The target was a DUF6894 domain-containing protein from Bradyrhizobium.

Target sequence: MQRYYFPIIHNGRFQPDSDGEVFGSADLAGQYGARVAQDIGSDPDYDPFSETVVVVVDDSGTEIARHRVEERRSDGGEPSSGREEGLWRGGSGPV

Starting nanobody sequence: EVQLLESGGGEVQPGGSLRLSCAASGFTLSDYYMSWYRQAPGKQREWVSTISPGGFLYYAESVKGRFTISRDNAKNTLYLQMSSLRAEDTAVYYCATEPVPPGGYLSFGEPYWGQGTLVTVKP

Here is the predicted structure of the unmutated complex.
Amino acid sequence: MQRYYFPIIHNGRFQPDSDGEVFGSADLAGQYGARVAQDIGSDPDYDPFSETVVVVVDDSGTEIARHRVEERRSDGGEPSSGREEGLWRGGSGPV
Amino acid sequence: EVQLLESGGGEVQPGGSLRLSCAASGFTLSDYYMSWYRQAPGKQREWVSTISPGGFLYYAESVKGRFTISRDNAKNTLYLQMSSLRAEDTAVYYCATEPVPPGGYLSFGEPYWGQGTLVTVKP
Repeated sequence: MQRYYFPIIHNGRFQPDSDGEVFGSADLAGQYGARVAQDIGSDPDYDPFSETVVVVVDDSGTEIARHRVEERRSDGGEPSSGREEGLWRGGSGPV
Repeated sequence: EVQLLESGGGEVQPGGSLRLSCAASGFTLSDYYMSWYRQAPGKQREWVSTISPGGFLYYAESVKGRFTISRDNAKNTLYLQMSSLRAEDTAVYYCATEPVPPGGYLSFGEPYWGQGTLVTVKP
């Protein structure tokens, strides 16, 4: 169990993470950092032209991962099914 | 009174080195996240490097391996050692406090800014 920190760099601004979060492994902390990046990019208020990176740092100050925030668009957003969840513009549909 | 006073800027050749200083007064520098930012003419201010109260060091990708942030707590002074300077490093460099965000992602407070020191990289 170790504390990890998740500072964010957004459009040239640094956002510190003074609290951090405890995880049982670096892999779990890295997965959490990726989830944070996904959550930021999925926010409907997120400007898709933004440049945002979530950094994952262990309790010795070592960077263990970086996750660039991608806009929520996925490849293959074709509405090819009638009954299945169709993708609306910009990501997963309301289903 | 809180003050941040940058110095050490100047004109340097490509590949050269400079050391910037930021003398802080009115607060204990090591209690805060301290950052360097830079602003080239006609561009937005951009983050360069940060040192945490615990001494964690963070760098923008564009400067990683070339710039080193440090502090001297006895002198209440922040430093930026710049090496392998390039023309794109030409900017006014600012020292700043980073507020701890009030909550949520992309929630920013207002930094306290220094006055800036000009770095010019010329052939």

All structures and effects on binding are computed predictions, presumably reasonable but not measured.

The first design combined F56L and Y58W in CDR2, where Phe56 had rested against target Tyr5, Val57 and the Asp59–Gly61 loop, and Tyr58 against target Pro7, Phe14 and Val57. With these edits, the complex was predicted to be far less stable. No reliable pose emerged, perhaps because the altered shapes no longer fitted this surface, and the starting design remained the parent.

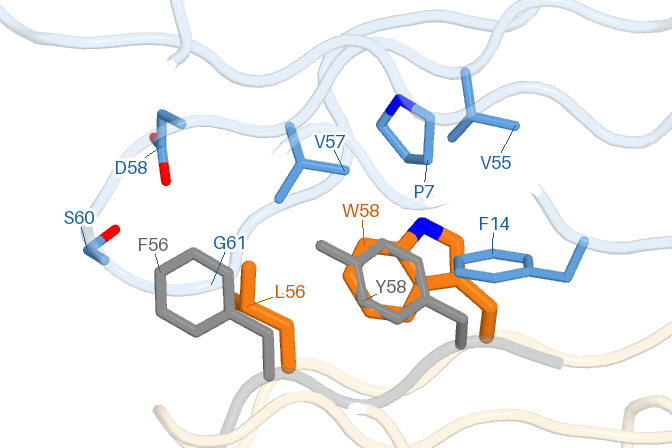
F56L and Y58W near target Pro7, Phe14 and Val57, with old side chains gray, new ones orange and target residues blue. The close-ups each come from a single predicted structure, whose polar contacts are dashed; the text goes by what most predictions agree on, which may be fewer bonds.

Y33N and L106P replaced CDR1 Tyr33, which lay on target Pro16 and Ser18, and CDR3 Leu106, which touched target His10, Ile40 and Tyr46 and hydrogen-bonded through its backbone to Gln15. This binder was predicted to engage far less tightly than the parent. It could not be placed with confidence. Proline lacks an amide hydrogen and restricts the backbone, which may have compounded the loss of the tyrosine ring.

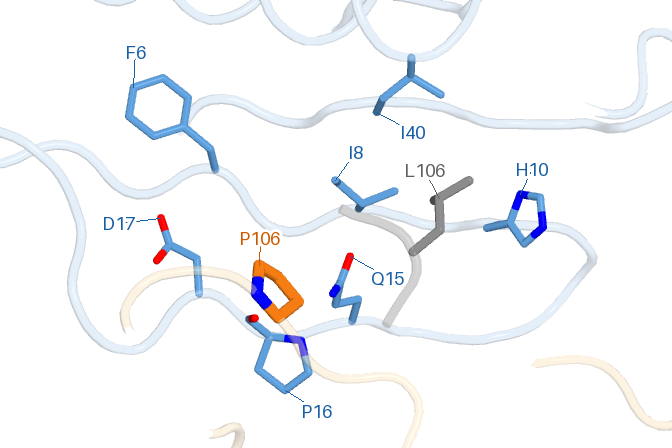
L106P laid onto the parent's pose, near target His10, Gln15 and Ile40.

Y33R altered the same tyrosine, while G109L replaced a CDR3 glycine whose backbone bonded to target Arg13. In short, the prediction was much worse. The binding mode was uncertain, though a charge beside target Pro16 or bulk at the glycine could each have interfered.

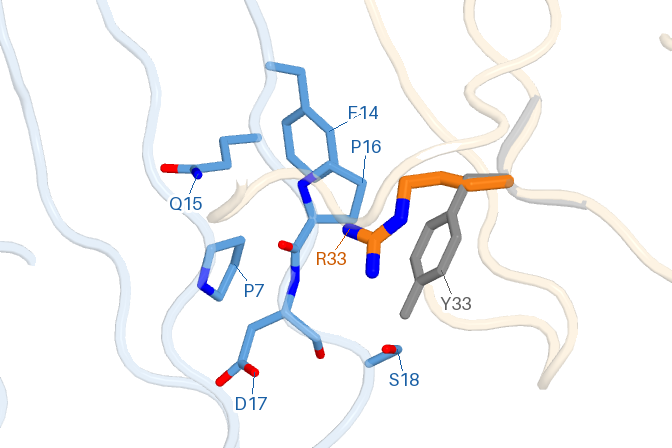
Y33R laid onto the parent's pose, near target Pro16 and Ser18.

Y33L and L106V put smaller nonpolar residues at the positions facing target Pro16 and Ile40, respectively. Given both edits, the modelled complex was far less stable. No dependable pose was found, suggesting that hydrophobicity alone was insufficient at one or both sites.

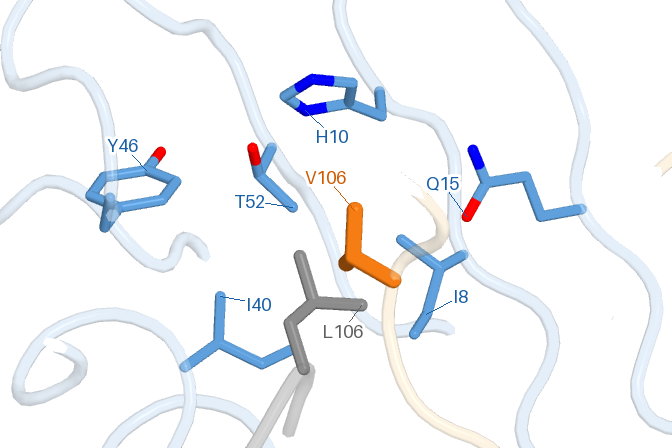
L106V near target His10, Ile40 and Tyr46.

Y33I again changed the residue over target Pro16 and Ser18, and Y59D replaced a CDR2 tyrosine whose backbone bonded to target Arg66. The binder was expected to hold less tightly than the parent. Its Ile33 reached only Pro16, and its Asp59 made no lasting contact, so either loss could have contributed.

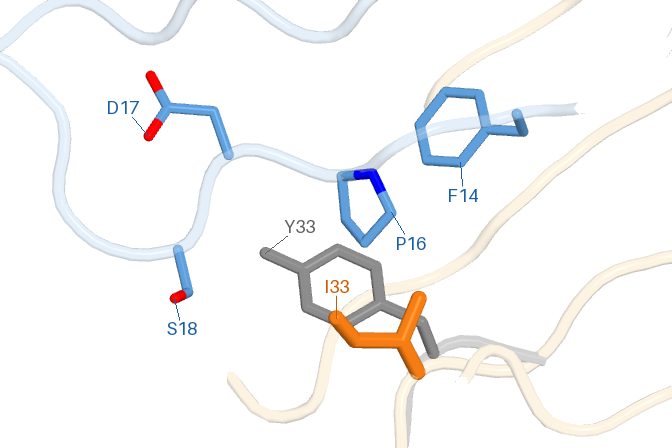
Y33I near target Pro16 and Ser18.

Y33V was paired with Y105E, at a CDR3 tyrosine lying against target Ile8 and the helical residues Val36 and Ile40. The computed verdict was much worse. No pose could be trusted, but a carboxylate would presumably suit that nonpolar patch poorly, and valine offered target Pro16 less surface.

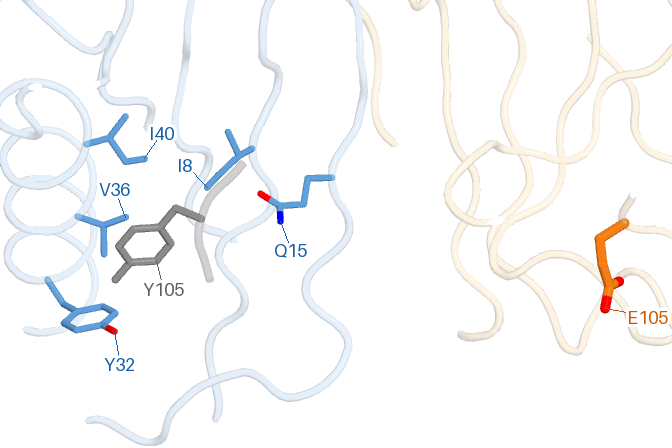
Y105E laid onto the parent's pose, near target Ile8, Val36 and Ile40.

Y58E replaced the ring on target Pro7, Phe14 and Val57, and G104I a CDR3 glycine whose backbone bonded to target Gln15. With this pair, predicted stability fell sharply. The binder found no convincing placement, possibly because of charge in a hydrophobic site, a stiffer loop, or both.

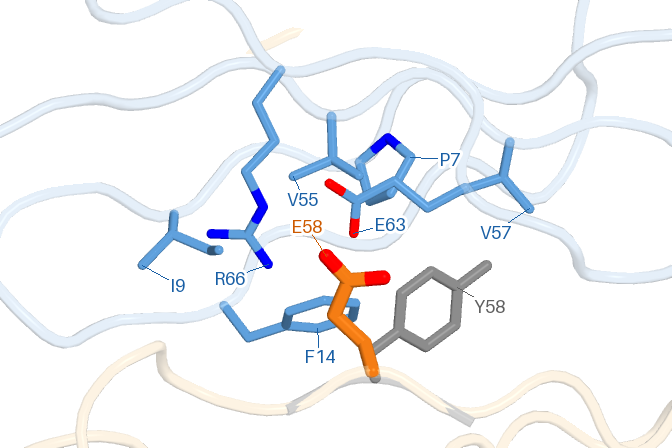
Y58E laid onto the parent's pose, near target Pro7, Phe14 and Val57.

G54K in CDR2 and P102K in CDR3 changed two residues without persistent target contacts. The binder bearing them was predicted to engage more tightly and became the parent. Lys54 hydrogen-bonded to target Tyr5, binder Glu98 gained contact with target Pro16, and Lys102 stayed free. The lysine's reach to Tyr5 plausibly helped, although removing the proline may also have let CDR3 settle.

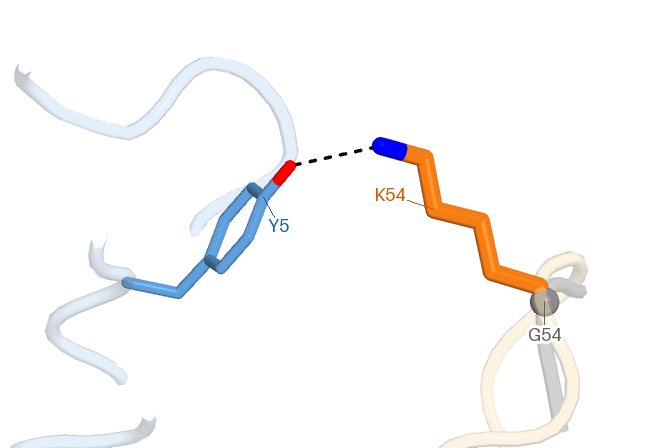
G54K beside target Tyr5.

Y105I and F108E replaced two CDR3 rings, the first then touching target Ile8, Val36, Ile40 and Gly93, the second target His10, Arg13 and Gln15. In a word, the prediction was worse. Neither new residue held a contact, binder Pro101 left target Gln15 and Pro16, and binder Leu106 left target His10. One or both rings probably supported the surrounding loop.

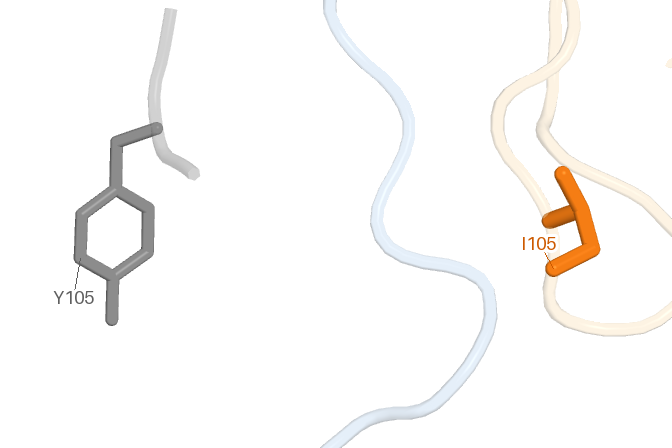
Y105I with the parent laid onto the new pose and no target residue close enough to draw.

G103R changed a CDR3 glycine with no regular partner, and Y105W enlarged the ring on target Ile8, Val36 and Ile40. With these edits the complex was expected to be more stable, and both were carried forward. Trp105 kept those partners and added target Phe6, Trp88 and Arg89, while binder Leu106 regained Ile40. Arg103 only grazed target Glu85, making the broad indole the likelier, though unproven, cause.

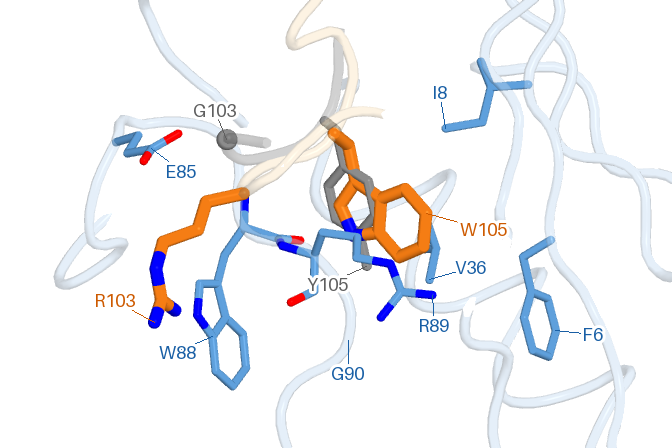
Y105W and G103R near target Phe6, Ile8, Val36, Glu85 and Trp88.

P101H replaced a CDR3 proline resting on target Gln15 and Pro16, and S107T a serine whose backbone bonded to that glutamine. The binder was predicted to engage about as tightly as the parent, which was retained. Thr107 kept the bond, His101 had no steady partner, and binder Trp105 lost target Trp88 and Arg89. The contacts did not explain why these losses cost so little.

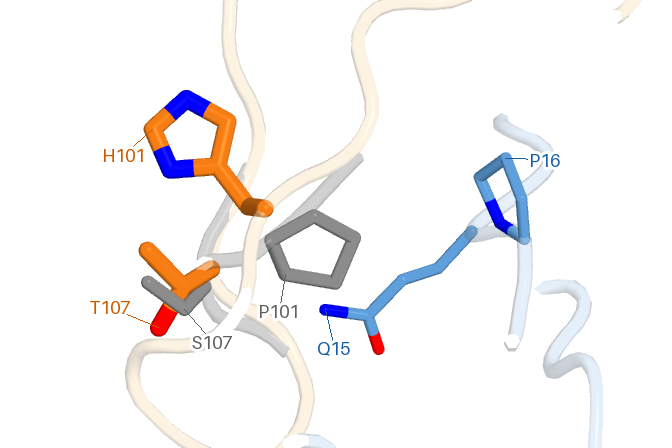
P101H and S107T near target Gln15 and Pro16.

F56Y added a hydroxyl to the ring on target Tyr5, Val57 and Asp59–Gly61, and G104I replaced the glycine now skimming target Gln15 and Leu87–Arg89. Put briefly, the modelled result was far worse. Tyr56 bonded to the backbone of target Asp59 but left Val57, Ile104 made a backbone bond to target Gln15, and binder Trp105 lost target Arg89. The new hydrogen bonds may not have repaid the disturbed packing or loop strain.

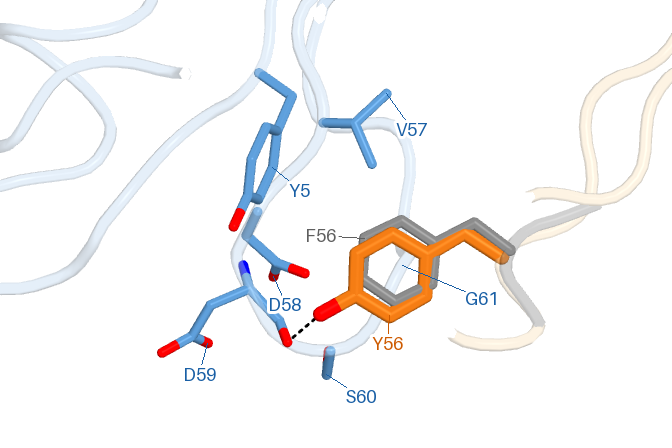
F56Y near target Tyr5, Val57 and Asp59.

V100L lengthened a CDR3 valine that only brushed target Ser18, and S107D replaced the serine bonded to target Gln15. Once the binder acquired them, the computed complex was more stable, and this design became the parent. Leu100 settled on target Pro16 and Ser18, while Asp107 preserved the backbone bond. Leucine probably filled a gap, although the added charge may also have mattered.

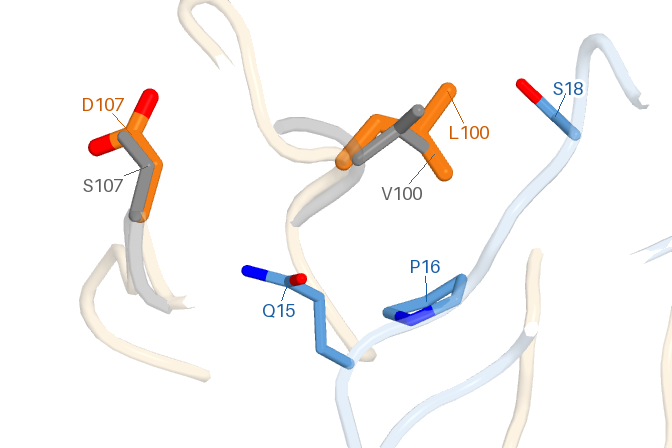
V100L and S107D near target Gln15, Pro16 and Ser18.

Y58W enlarged the ring on target Pro7, Phe14 and Val57, and R103Y replaced an arginine lightly touching target Trp88. This binder was modelled as engaging less tightly than the parent. Trp58 had the same partners, and Tyr103 merely grazed target Trp88 and Val95, so the contacts offered no clear reason.

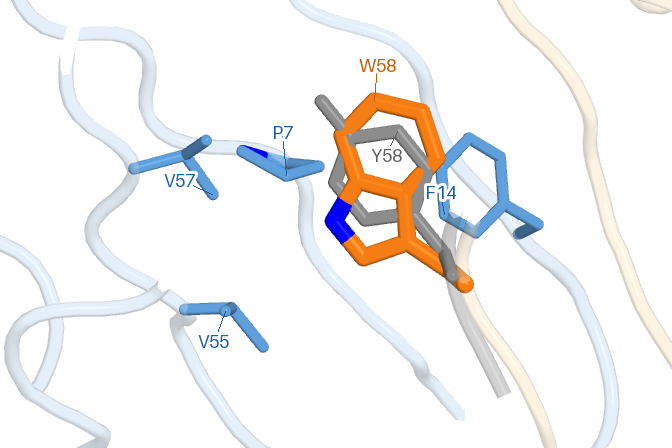
Y58W near target Pro7, Phe14 and Val57.

Y59H changed a tyrosine by then only brushing target Arg66, and L106I the leucine on target His10, Ile40 and Tyr46. The prediction, in brief, was much worse. His59 held no contact, and Ile106 lost both the packing and the backbone bond, scarcely reaching target Gln15. Like valine earlier, isoleucine branches next to the backbone, which may not suit this site.

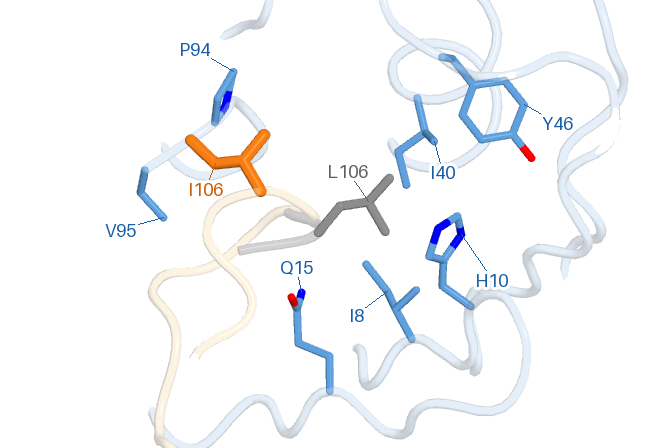
L106I near target His10, Gln15, Ile40 and Tyr46.

F56W expanded the ring on target Tyr5 and Asp59–Gly61, and G104L replaced the glycine bordering target Gln15 and Trp88. With both in place, the complex was predicted to be less stable. Trp56 added target Val57 and Leu104 brushed target Gln15 and Arg89, but binder Tyr33 lost a bond that it made in the parent to the backbone of target Asp17. Extra bulk at either site may have shifted the binder.

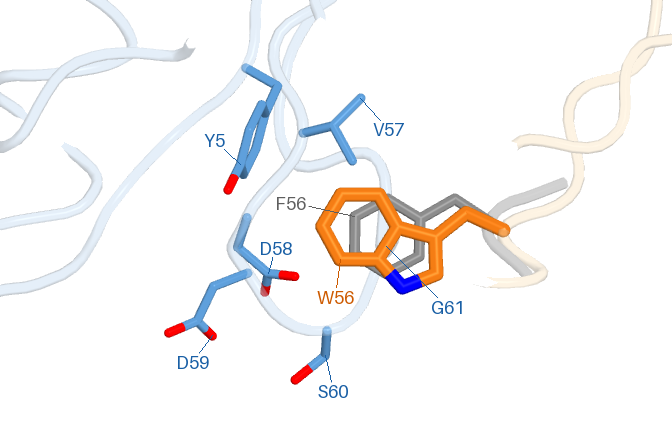
F56W near target Tyr5, Val57 and Asp59.

G104S altered that glycine, and W105V replaced the indole spanning target Phe6, Ile8, Val36, Ile40, Trp88 and Arg89. The binder was expected to engage far less tightly than the parent. Val105 retained only Ile8 and Ile40, presumably being too small to cover the patch. Binder Tyr33, Trp47 and Leu106 also lost their respective contacts with target Asp17, Arg13 and Ile40, and binder Glu61 approached the like charge of target Glu63.

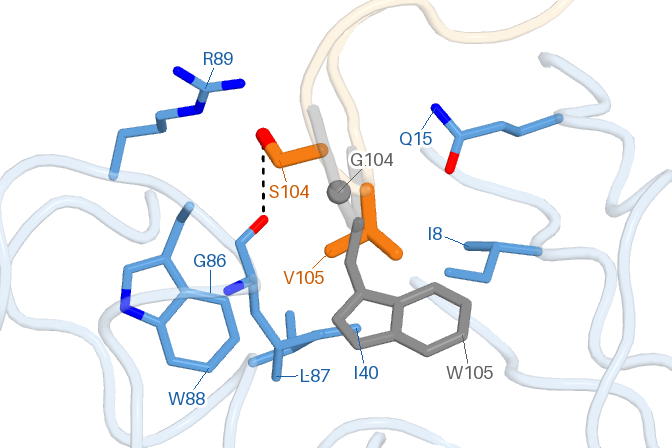
W105V and G104S near target Ile8, Gln15, Ile40 and Trp88.

F56Y and W105M changed the ring on the target's Asp59–Gly61 loop and the indole on its nonpolar patch. Summed up, the computed outcome was far worse. Tyr56 hydrogen-bonded to target Asp59, and binder Tyr59 regained its bond to target Arg66, but Met105 made no lasting contact. Binder Leu106 and Asp107 lost their backbone bonds to target Gln15, and Leu100 left target Ser18, suggesting that flexible methionine could not anchor CDR3.

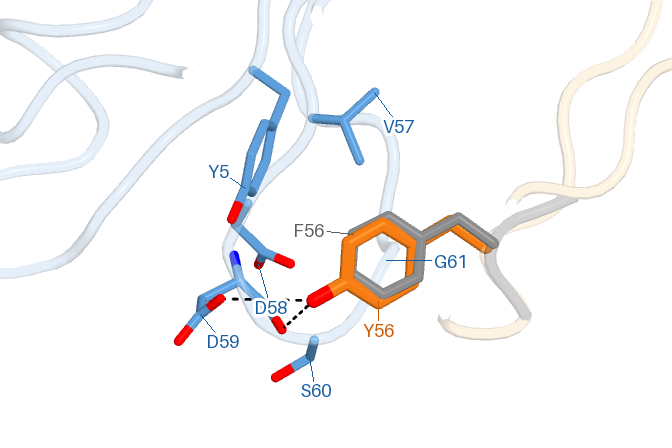
F56Y near target Tyr5, Asp59, Ser60 and Gly61.

The best design overall carried G54K, V100L, P102K, G103R, Y105W and S107D. It was predicted to bind far better than the start, with a confidently modelled interface.

Final sequence: EVQLLESGGGEVQPGGSLRLSCAASGFTLSDYYMSWYRQAPGKQREWVSTISPKGFLYYAESVKGRFTISRDNAKNTLYLQMSSLRAEDTAVYYCATEPLPKRGWLDFGEPYWGQGTLVTVKP

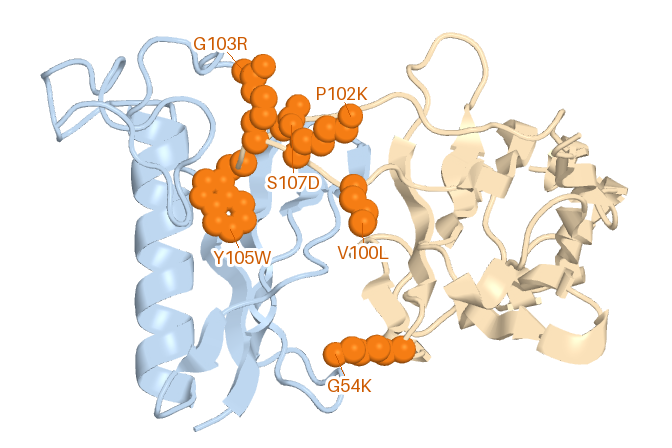
The final complex, with the target pale blue, the binder pale orange and side chains that differ from the start as orange spheres.

Because edits came in pairs, preferences at single positions remained inferences. The predictions favored a large aromatic residue, preferably tryptophan, at binder position 105 over target Ile8, Val36 and Ile40, with Leu106 and Phe108 flanking target His10. They also favored Tyr33 and Leu100 on target Pro16 and Ser18, Phe56 on the target's Asp59–Gly61 loop, Tyr58 on target Pro7 and Phe14, and Lys54 reaching target Tyr5. Binder position 107 bonded through its backbone and accepted serine, threonine or aspartate. The unedited framework contributed Tyr37 and Trp47 along target Gly12–Phe14, and salt bridges from Glu61 and Lys64 to target Arg66 and Glu63, respectively. The predictions disfavored binders with nonaromatic residues at 33 or 105, proline or β-branched residues at 106, glutamate in place of an interface ring, or any tested replacement of Phe56, Tyr58, Tyr59 or Gly104.